Antibody Fv variants against a Mesorhizobium DUF695 protein

The starting design is an antibody Fv modelled against a DUF695 domain-containing protein from an unclassified Mesorhizobium. The structures and binding effects described here may be plausible, but all are computed and none is measured.

Target sequence, possibly one domain of the protein: MEQAVIVYLLLSGDRFGTPQERQSIQVLEDQLHQAVSDAGVGEFDGDEFGGGRCTLYLYGPDAEKLFIAIEPVLKSSSAAVGGYVIKRFGAATDPNAKEVRVSWQTGLTSH

Starting design: VH: QVQLVQSGAEVKKPGSSVKVSCKASGGTFDDHGISWVRQAPGQGLEYLGWIYPSFDVAKYNEKFKGRVTITADKSTSTAYMELSSLRSEDTAVYYCARNSDDDDSWGSLYYWGQGTMVTVSS VL: DVVMTQSPLSLPVTLGQPASISCRSSQSLQDPYGINHLYWFQQRPGQSPRRLIYKASNRDSGVPDRFSGSGSGTDFTLKISRVEAEDVGVYYCMQDLFMPVTFGQGTKLEIK

The two are predicted to dock like this:
Amino acid sequence: MEQAVIVYLLLSGDRFGTPQERQSIQVLEDQLHQAVSDAGVGEFDGDEFGGGRCTLYLYGPDAEKLFIAIEPVLKSSSAAVGGYVIKRFGAATDPNAKEVRVSWQTGLTSH
Amino acid sequence: QVQLVQSGAEVKKPGSSVKVSCKASGGTFDDHGISWVRQAPGQGLEYLGWIYPSFDVAKYNEKFKGRVTITADKSTSTAYMELSSLRSEDTAVYYCARNSDDDDSWGSLYYWGQGTMVTVSS
Amino acid sequence: DVVMTQSPLSLPVTLGQPASISCRSSQSLQDPYGINHLYWFQQRPGQSPRRLIYKASNRDSGVPDRFSGSGSGTDFTLKISRVEAEDVGVYYCMQDLFMPVTFGQGTKLEIK
Repeated sequence: MEQAVIVYLLLSGDRFGTPQERQSIQVLEDQLHQAVSDAGVGEFDGDEFGGGRCTLYLYGPDAEKLFIAIEPVLKSSSAAVGGYVIKRFGAATDPNAKEVRVSWQTGLTSH
Repeated sequence: QVQLVQSGAEVKKPGSSVKVSCKASGGTFDDHGISWVRQAPGQGLEYLGWIYPSFDVAKYNEKFKGRVTITADKSTSTAYMELSSLRSEDTAVYYCARNSDDDDSWGSLYYWGQGTMVTVSS
Repeated sequence: DVVMTQSPLSLPVTLGQPASISCRSSQSLQDPYGINHLYWFQQRPGQSPRRLIYKASNRDSGVPDRFSGSGSGTDFTLKISRVEAEDVGVYYCMQDLFMPVTFGQGTKLEIK
């Protein structure tokens, strides 16, 4: 059953971010793609810009394995600062799917 | 217990710069955002920007377009805000603030410094 | 920038009576998971701001239970059930869903 890791990045400037932020996010996206591909845990599916956030979508059979694979990339990326992650343990259409929020200021570890 | 202690009051001339310090104690410095907020006399609160010391990455209110520089020194647990090209309307009390450990928001402004009065007069 | 509009801007209140402060945002402050990124602060004369309420309705430790927050989306309210003399000051709402963080204009609470 498909699970997800959804990454919410903080933007400044206008609602689509500064040129510098967009460049940093592209680098992060390439790194996330490589990390999930190398680990064989899922795929990076794309981004959405708007509303003062950039949202990144990753999917795979196990959201915890997805998160473990990408956590070092997120922790080393300036583009992820001020953001948070939702781990979704179930289908997007399942209203009972467990979701766990992880943010930088409360620890991205031991969850 | 987290405490934020700021540098003393400053009197500056138009066109000059000011650098305000904010020393943190009683907690982890590197992994928490430090925000800067100002308040002109008799006025409300205005956000300047924020820094995350672990990456030395700052984000700014676009209104201040290159006039504000926010930095951090991890070895001294101190954040700095420098405002350049000062104008009389920059006269304000400048605060540093940090988020709470418990609410996990980047900009929630739970711990506050005592404030630093910066007066810009010709 | 998200505009935060408070009402009223001046609030004279008789001791012991309730007070209510409204905050409206120009955009929804509710994230996709239902959390409202709205905060209330008190600033007593000559002091730094003090956070009272986080995430619309959660009272910080040490904040008296006469303070309560409610609302969602774009409309939020701070209530003081019985105003005391120590409640004099300016109250601000704030949002941190969008950068930059923005504040309401402030509501000055006075004892009449």

Binder residues carry H: for the heavy chain or L: for the light chain, and residues without a prefix belong to the target. Numbering is sequential along each chain.

CDR-H2 covers the target around V81. H:W50, H:Y52 and H:F55 all touch that valine, while H:F55 and H:V57 lie along K75 to S78. H:K59 forms a salt bridge with E21 and a hydrogen bond to the L10 backbone, and the framework residue H:E62 rests on G13. From CDR-H3, H:W106 lies against L10 and G82, and H:D104 pairs with R101.

In CDR-L1, L:D31 also pairs with R101, L:P32 touches Y8, and L:Y33 reaches Y8, I86 and E99. L:K55 of CDR-L2 puts a like charge near R101. In CDR-L3, L:F98 meets G51 and L:M99 meets S12. This design is the first running best, and each mutant is built on the running best and compared with it.

H:D104S shortens and neutralizes the CDR-H3 aspartate that pairs with R101 and touches S103 and T106. The mutant ranks lower and is set aside. The model cannot place it reliably, so its contacts are unknown. Serine probably gives up the salt bridge without offering enough surface in return.

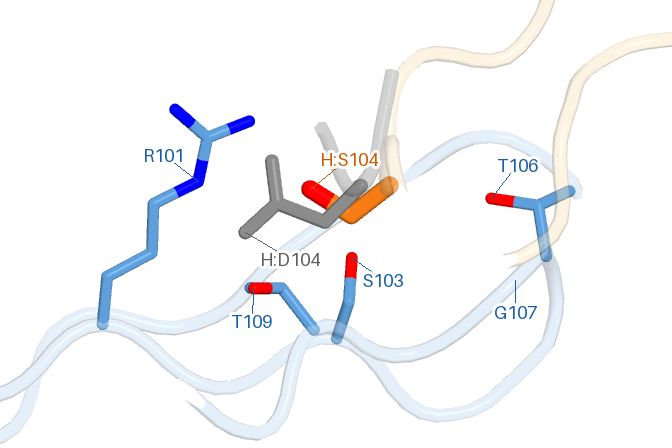
H:D104S near R101, S103 and T106, with the old side chain in gray, the new one in orange and target residues in blue. Here and below, any dashes link polar atoms that lie close in one sampled model; a bond that most other predictions lack is treated as absent in the text.

H:N99G+H:W106Y changes two CDR-H3 residues, an asparagine that grazes Q105 and the tryptophan on L10 and G82. By the model, this mutant is less likely to bind, and neither replacement is kept. Its pose is uncertain. A smaller ring may cover L10 less well and glycine may loosen the loop, but the two effects cannot be separated.

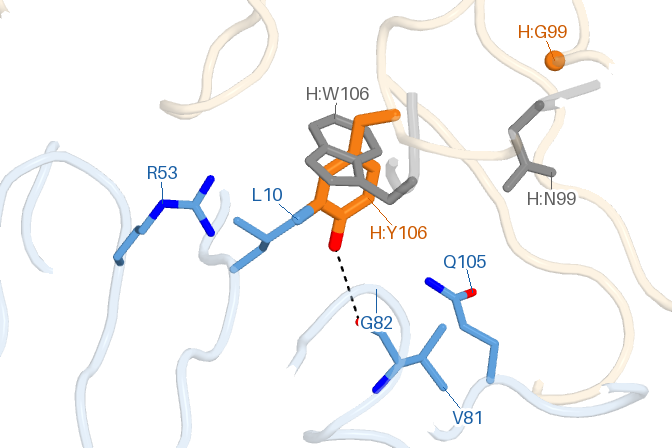
H:N99G+H:W106Y with target residues L10, R53, V81, G82 and Q105.

L:F98Q puts an amide in place of the CDR-L3 phenyl ring that rests on G51. The mutant ranks far higher and becomes the running best. L:Q98 keeps the contact and adds a hydrogen bond to the G51 backbone, while L:Y33 picks up V100. A glycine loop offers mostly backbone, which likely suits a polar partner better than a hydrophobic ring.

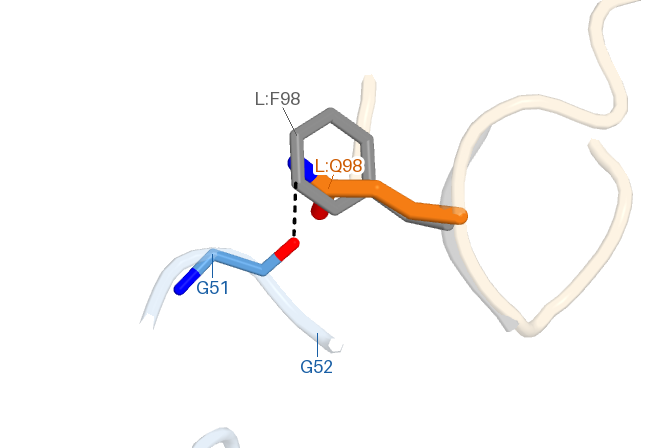
L:F98Q beside target residues G51 and G52.

H:W50Q replaces a CDR-H2 tryptophan that lies against V81. It is predicted to destabilize the complex greatly, so the tryptophan stays. No dependable pose emerges. The likely cost is the broad nonpolar face over the valine, which a flexible amide cannot supply.

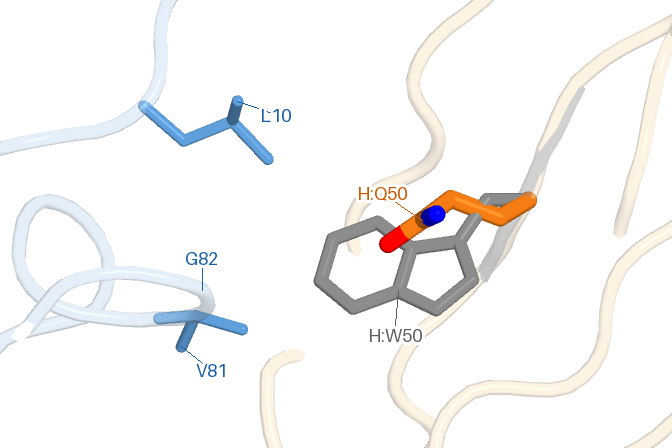
H:W50Q laid onto the earlier design's pose, with L10, V81 and G82.

H:H32I exchanges a CDR-H1 histidine, in faint contact with T106, for a branched hydrophobic residue. The mutant ranks far lower and is dropped. The model finds no clear placement for it. So light a contact does not explain the loss, and the histidine may instead help shape the neighboring loops.

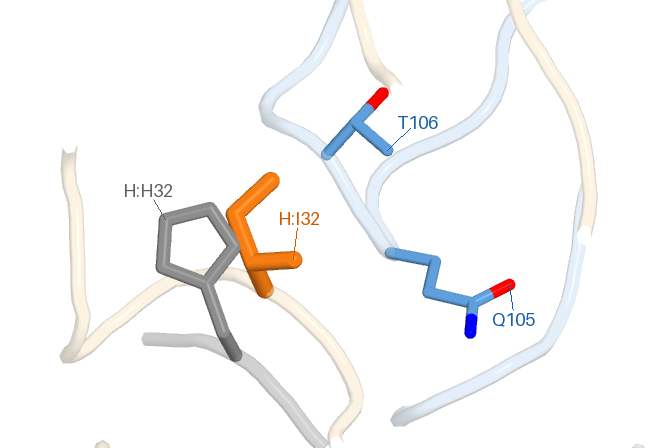
H:H32I with target residues Q105 and T106.

L:I35Q puts a polar side chain at a CDR-L1 position where isoleucine only brushes R101. The model makes this mutant much less likely to bind, and isoleucine is retained. With no trustworthy pose, one guess is that the isoleucine supports the loop that presents L:D31 to R101.

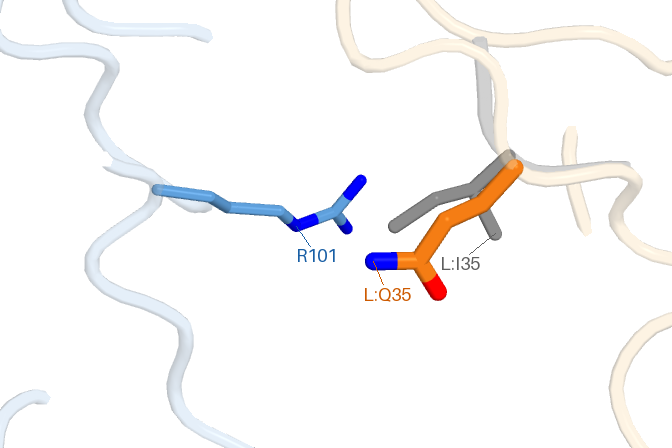
L:I35Q overlaid on the earlier design's pose, next to R101.

H:D104Y+L:L97Q alters both CDR3 loops. In the running best, H:D104 has its salt bridge to R101 and a hydrogen bond to S103, and L:L97 makes a backbone hydrogen bond to R53. The pair is predicted to stabilize the complex, and both replacements join L:F98Q in the running best.

H:Y104 only skims R101, S103 and Q105, and L:Q97 keeps the backbone bond. H:W50 gains contact with L10, while L:Q98 gains G52 but loses its hydrogen bond to G51. The salt bridge from H:104 is thus dispensable in this combination. Tyrosine may offer bulk that serine lacked, or the interface may settle differently, but neither replacement can be credited alone.

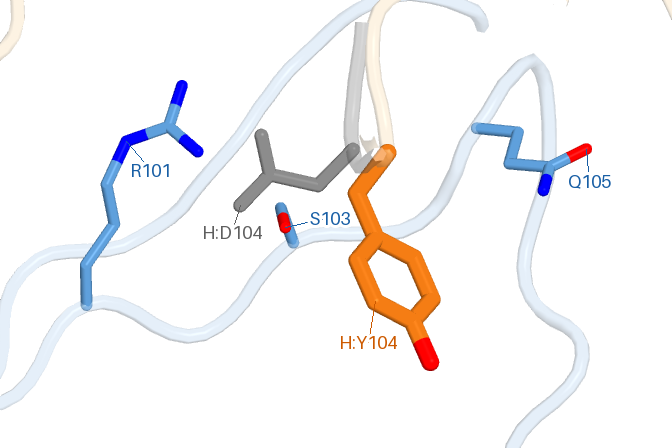
H:D104Y with target residues R101, S103 and Q105.

L:M99Q swaps the CDR-L3 methionine on S12 for a polar residue of similar length. The mutant ranks far lower, leaving the running best as it is. Its binding geometry is unresolved. Methionine's pliable, nonpolar side chain may fit against this target loop in a way that a well-hydrated amide does not.

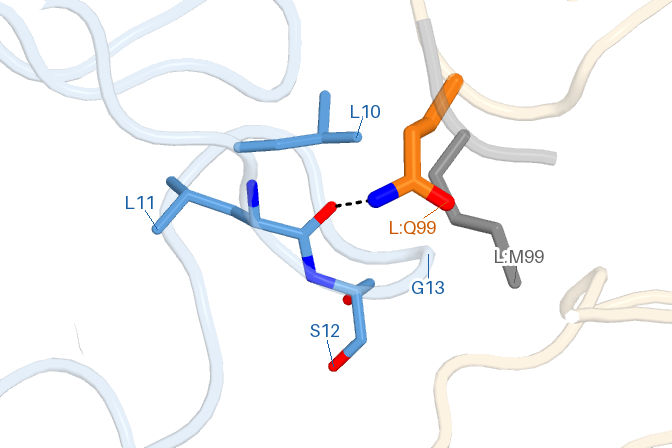
L:M99Q beside target residues L10, L11, S12 and G13.

H:S100A removes the hydroxyl from a CDR-H3 serine with no lasting target contact. The mutant ranks about the same, and serine stays. Alanine makes no stable contact either, and H:W50 loses its touch on L10. Neither the hydroxyl nor that contact appears to matter much.

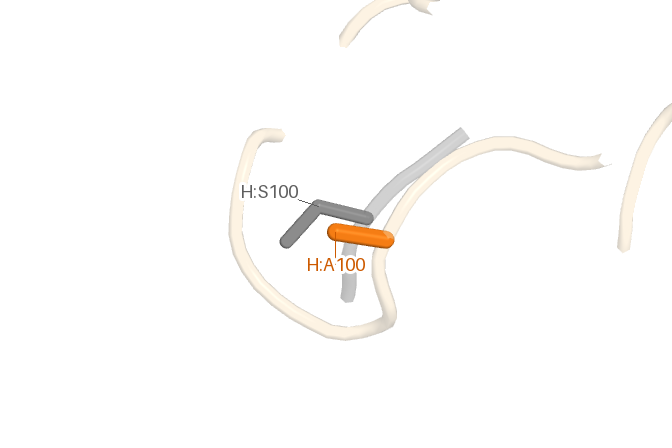
H:S100A, with no target residue close enough to be drawn.

H:W106Q takes away the CDR-H3 indole that covers L10 and G82. A large destabilization of the complex is predicted, and the replacement is discarded. The model does not settle on a pose. This single replacement isolates the position and suggests that the patch needs a large, flat, mostly nonpolar partner.

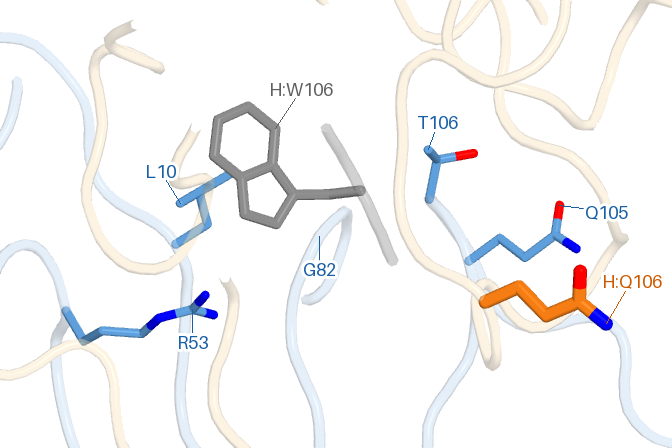
H:W106Q laid onto the earlier design's pose, with L10, R53, G82, Q105 and T106.

H:W106Y+L:Y33F keeps both positions aromatic. The tryptophan touches L10 and G82, and the CDR-L1 tyrosine now touches I86, E99 and R101. The mutant is far less likely to bind, by the model, and is not carried forward.

H:Y106 holds L10 but loses G82, and L:F33 shifts to I6, Y84 and I86. New hydrogen bonds link L:D31 to Y84 and L:Q97 to Y8, while L:Q98 leaves G52. Added hydrogen bonds evidently do not guarantee a higher rank. Both mutants containing H:W106Y rank lower, which casts suspicion on it, though it is never tested alone.

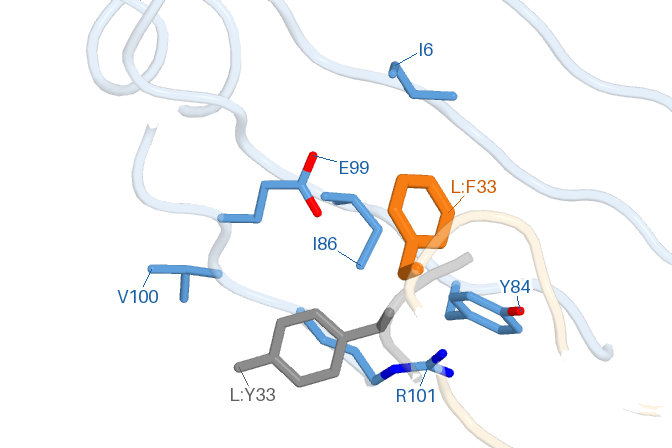
L:Y33F among target residues I6, Y84, I86, E99, V100 and R101.

H:Y52R brings a long, positive side chain to the CDR-H2 position where tyrosine meets V81. It ranks far lower, so tyrosine remains. No reliable complex is modelled. Arginine probably covers the valine poorly, and its charge would be costly to bury there.

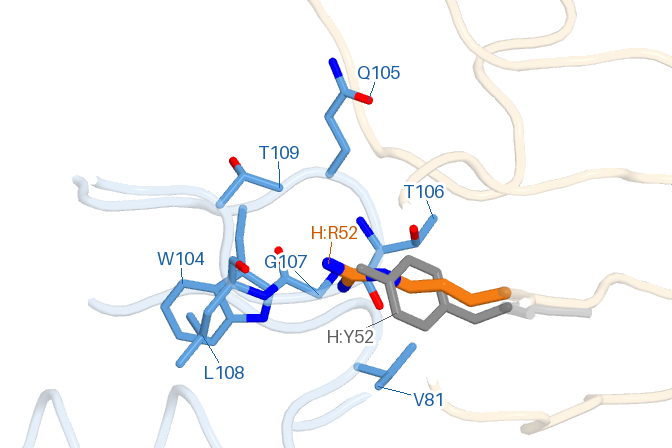
H:Y52R overlaid on the earlier design's pose, with V81 and the target stretch from W104 to T109.

H:G33N+L:D96E enlarges a CDR-H1 glycine that has no persistent target contact and a CDR-L3 aspartate that just reaches R53. Together they are predicted to destabilize the complex severely, and both are dropped. The pose is undetermined, and the old contacts explain little. Either larger side chain could crowd the binder's own loops.

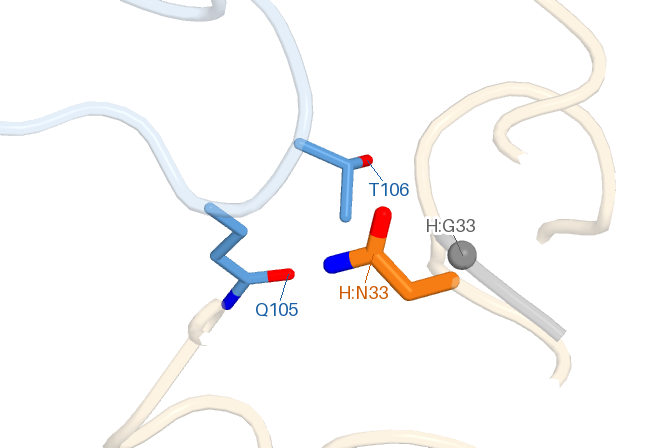
H:G33N laid onto the earlier design's pose, near Q105 and T106.

L:I35P places proline where the CDR-L1 isoleucine lightly touches R101. The mutant ranks lower and is not kept. L:P35 sits more firmly against R101, H:Y104 gains S103, L:Y33 gains I6, and L:D31 hydrogen-bonds to Y84. These additions do not account for the result. Since glutamine also ranks lower here, isoleucine may be serving the loop's own structure.

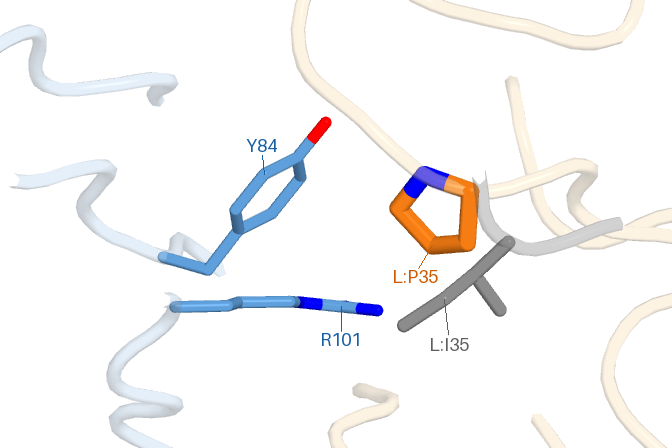
L:I35P with target residues Y84 and R101.

L:Y33V trades the CDR-L1 ring on I86, E99 and R101 for a small branched side chain. By the model, the mutant is more likely to bind, and it becomes the running best. L:V33 keeps E99 and R101 and gives up I86, while its neighbor L:P32 gains Y84. Less bulk may let the loop sit more snugly against the target's strands.

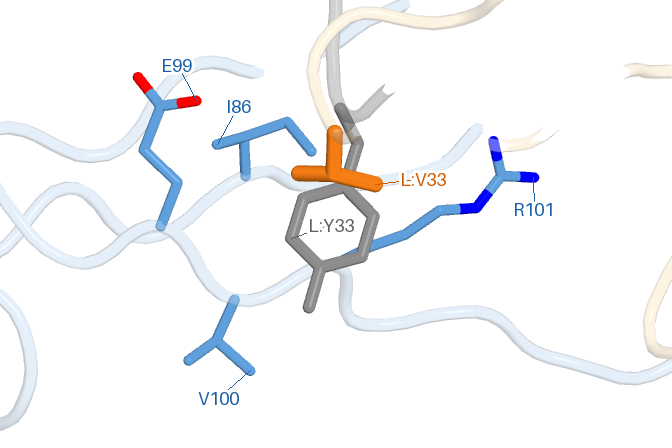
L:Y33V with target residues I86, E99, V100 and R101.

H:G33D adds an acidic side chain at the CDR-H1 glycine, which makes no regular contact with the target. The mutant ranks far lower, and glycine stays. The model cannot position it with confidence. Along with the mutant carrying asparagine here, this suggests a site with little room, or a backbone shape that needs glycine.

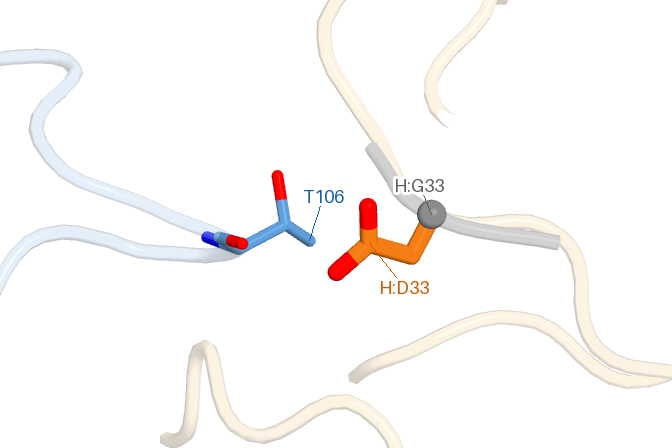
H:G33D overlaid on the earlier design's pose, near T106.

The best design of the series is H:D104Y+L:Y33V+L:L97Q+L:F98Q. It ranks far higher than the start, and its interface is predicted with confidence. In this complex, H:Y104 lies against the target's H111, H:H32 rests on T106, and L:Q98 touches G51 and G52.

Final design: VH: QVQLVQSGAEVKKPGSSVKVSCKASGGTFDDHGISWVRQAPGQGLEYLGWIYPSFDVAKYNEKFKGRVTITADKSTSTAYMELSSLRSEDTAVYYCARNSDDDYSWGSLYYWGQGTMVTVSS VL: DVVMTQSPLSLPVTLGQPASISCRSSQSLQDPVGINHLYWFQQRPGQSPRRLIYKASNRDSGVPDRFSGSGSGTDFTLKISRVEAEDVGVYYCMQDQQMPVTFGQGTKLEIK

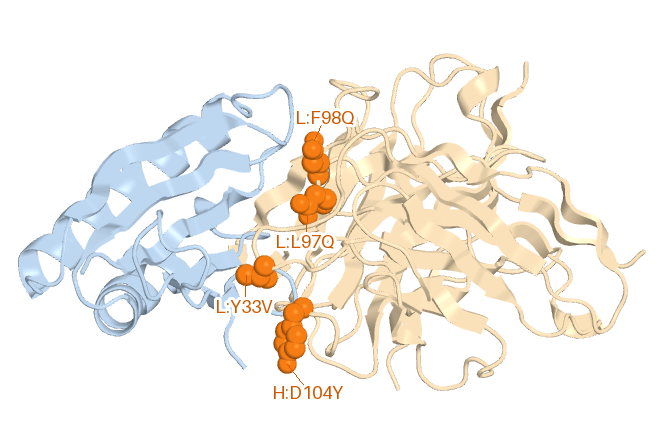
The whole final complex, with the target in pale blue, the binder in pale orange and the side chains that differ from the start as orange spheres.

Against this target, the predictions favor an aromatic cover over L10, V81 and G82, made of tryptophans at H:50 and H:106 and tyrosine at H:52, with methionine at L:99 beside S12. H:F55 on the stretch around S77, H:K59 paired with E21 and L:D31 paired with R101 also belong to the modelled interface, though no mutant tests them. At the G51 and G52 loop, the predictions prefer glutamine to phenylalanine at L:98, and beside E99 and R101 they prefer compact valine to tyrosine at L:33. Tyrosine at H:104 and glutamine at L:97 are supported only as a pair.

The predictions disfavor polar or charged replacements in the aromatic cover, glutamine at L:99 and serine at H:104. They also favor keeping H:H32, H:G33 and L:I35, where little or no target contact does not mean that the position is free to change.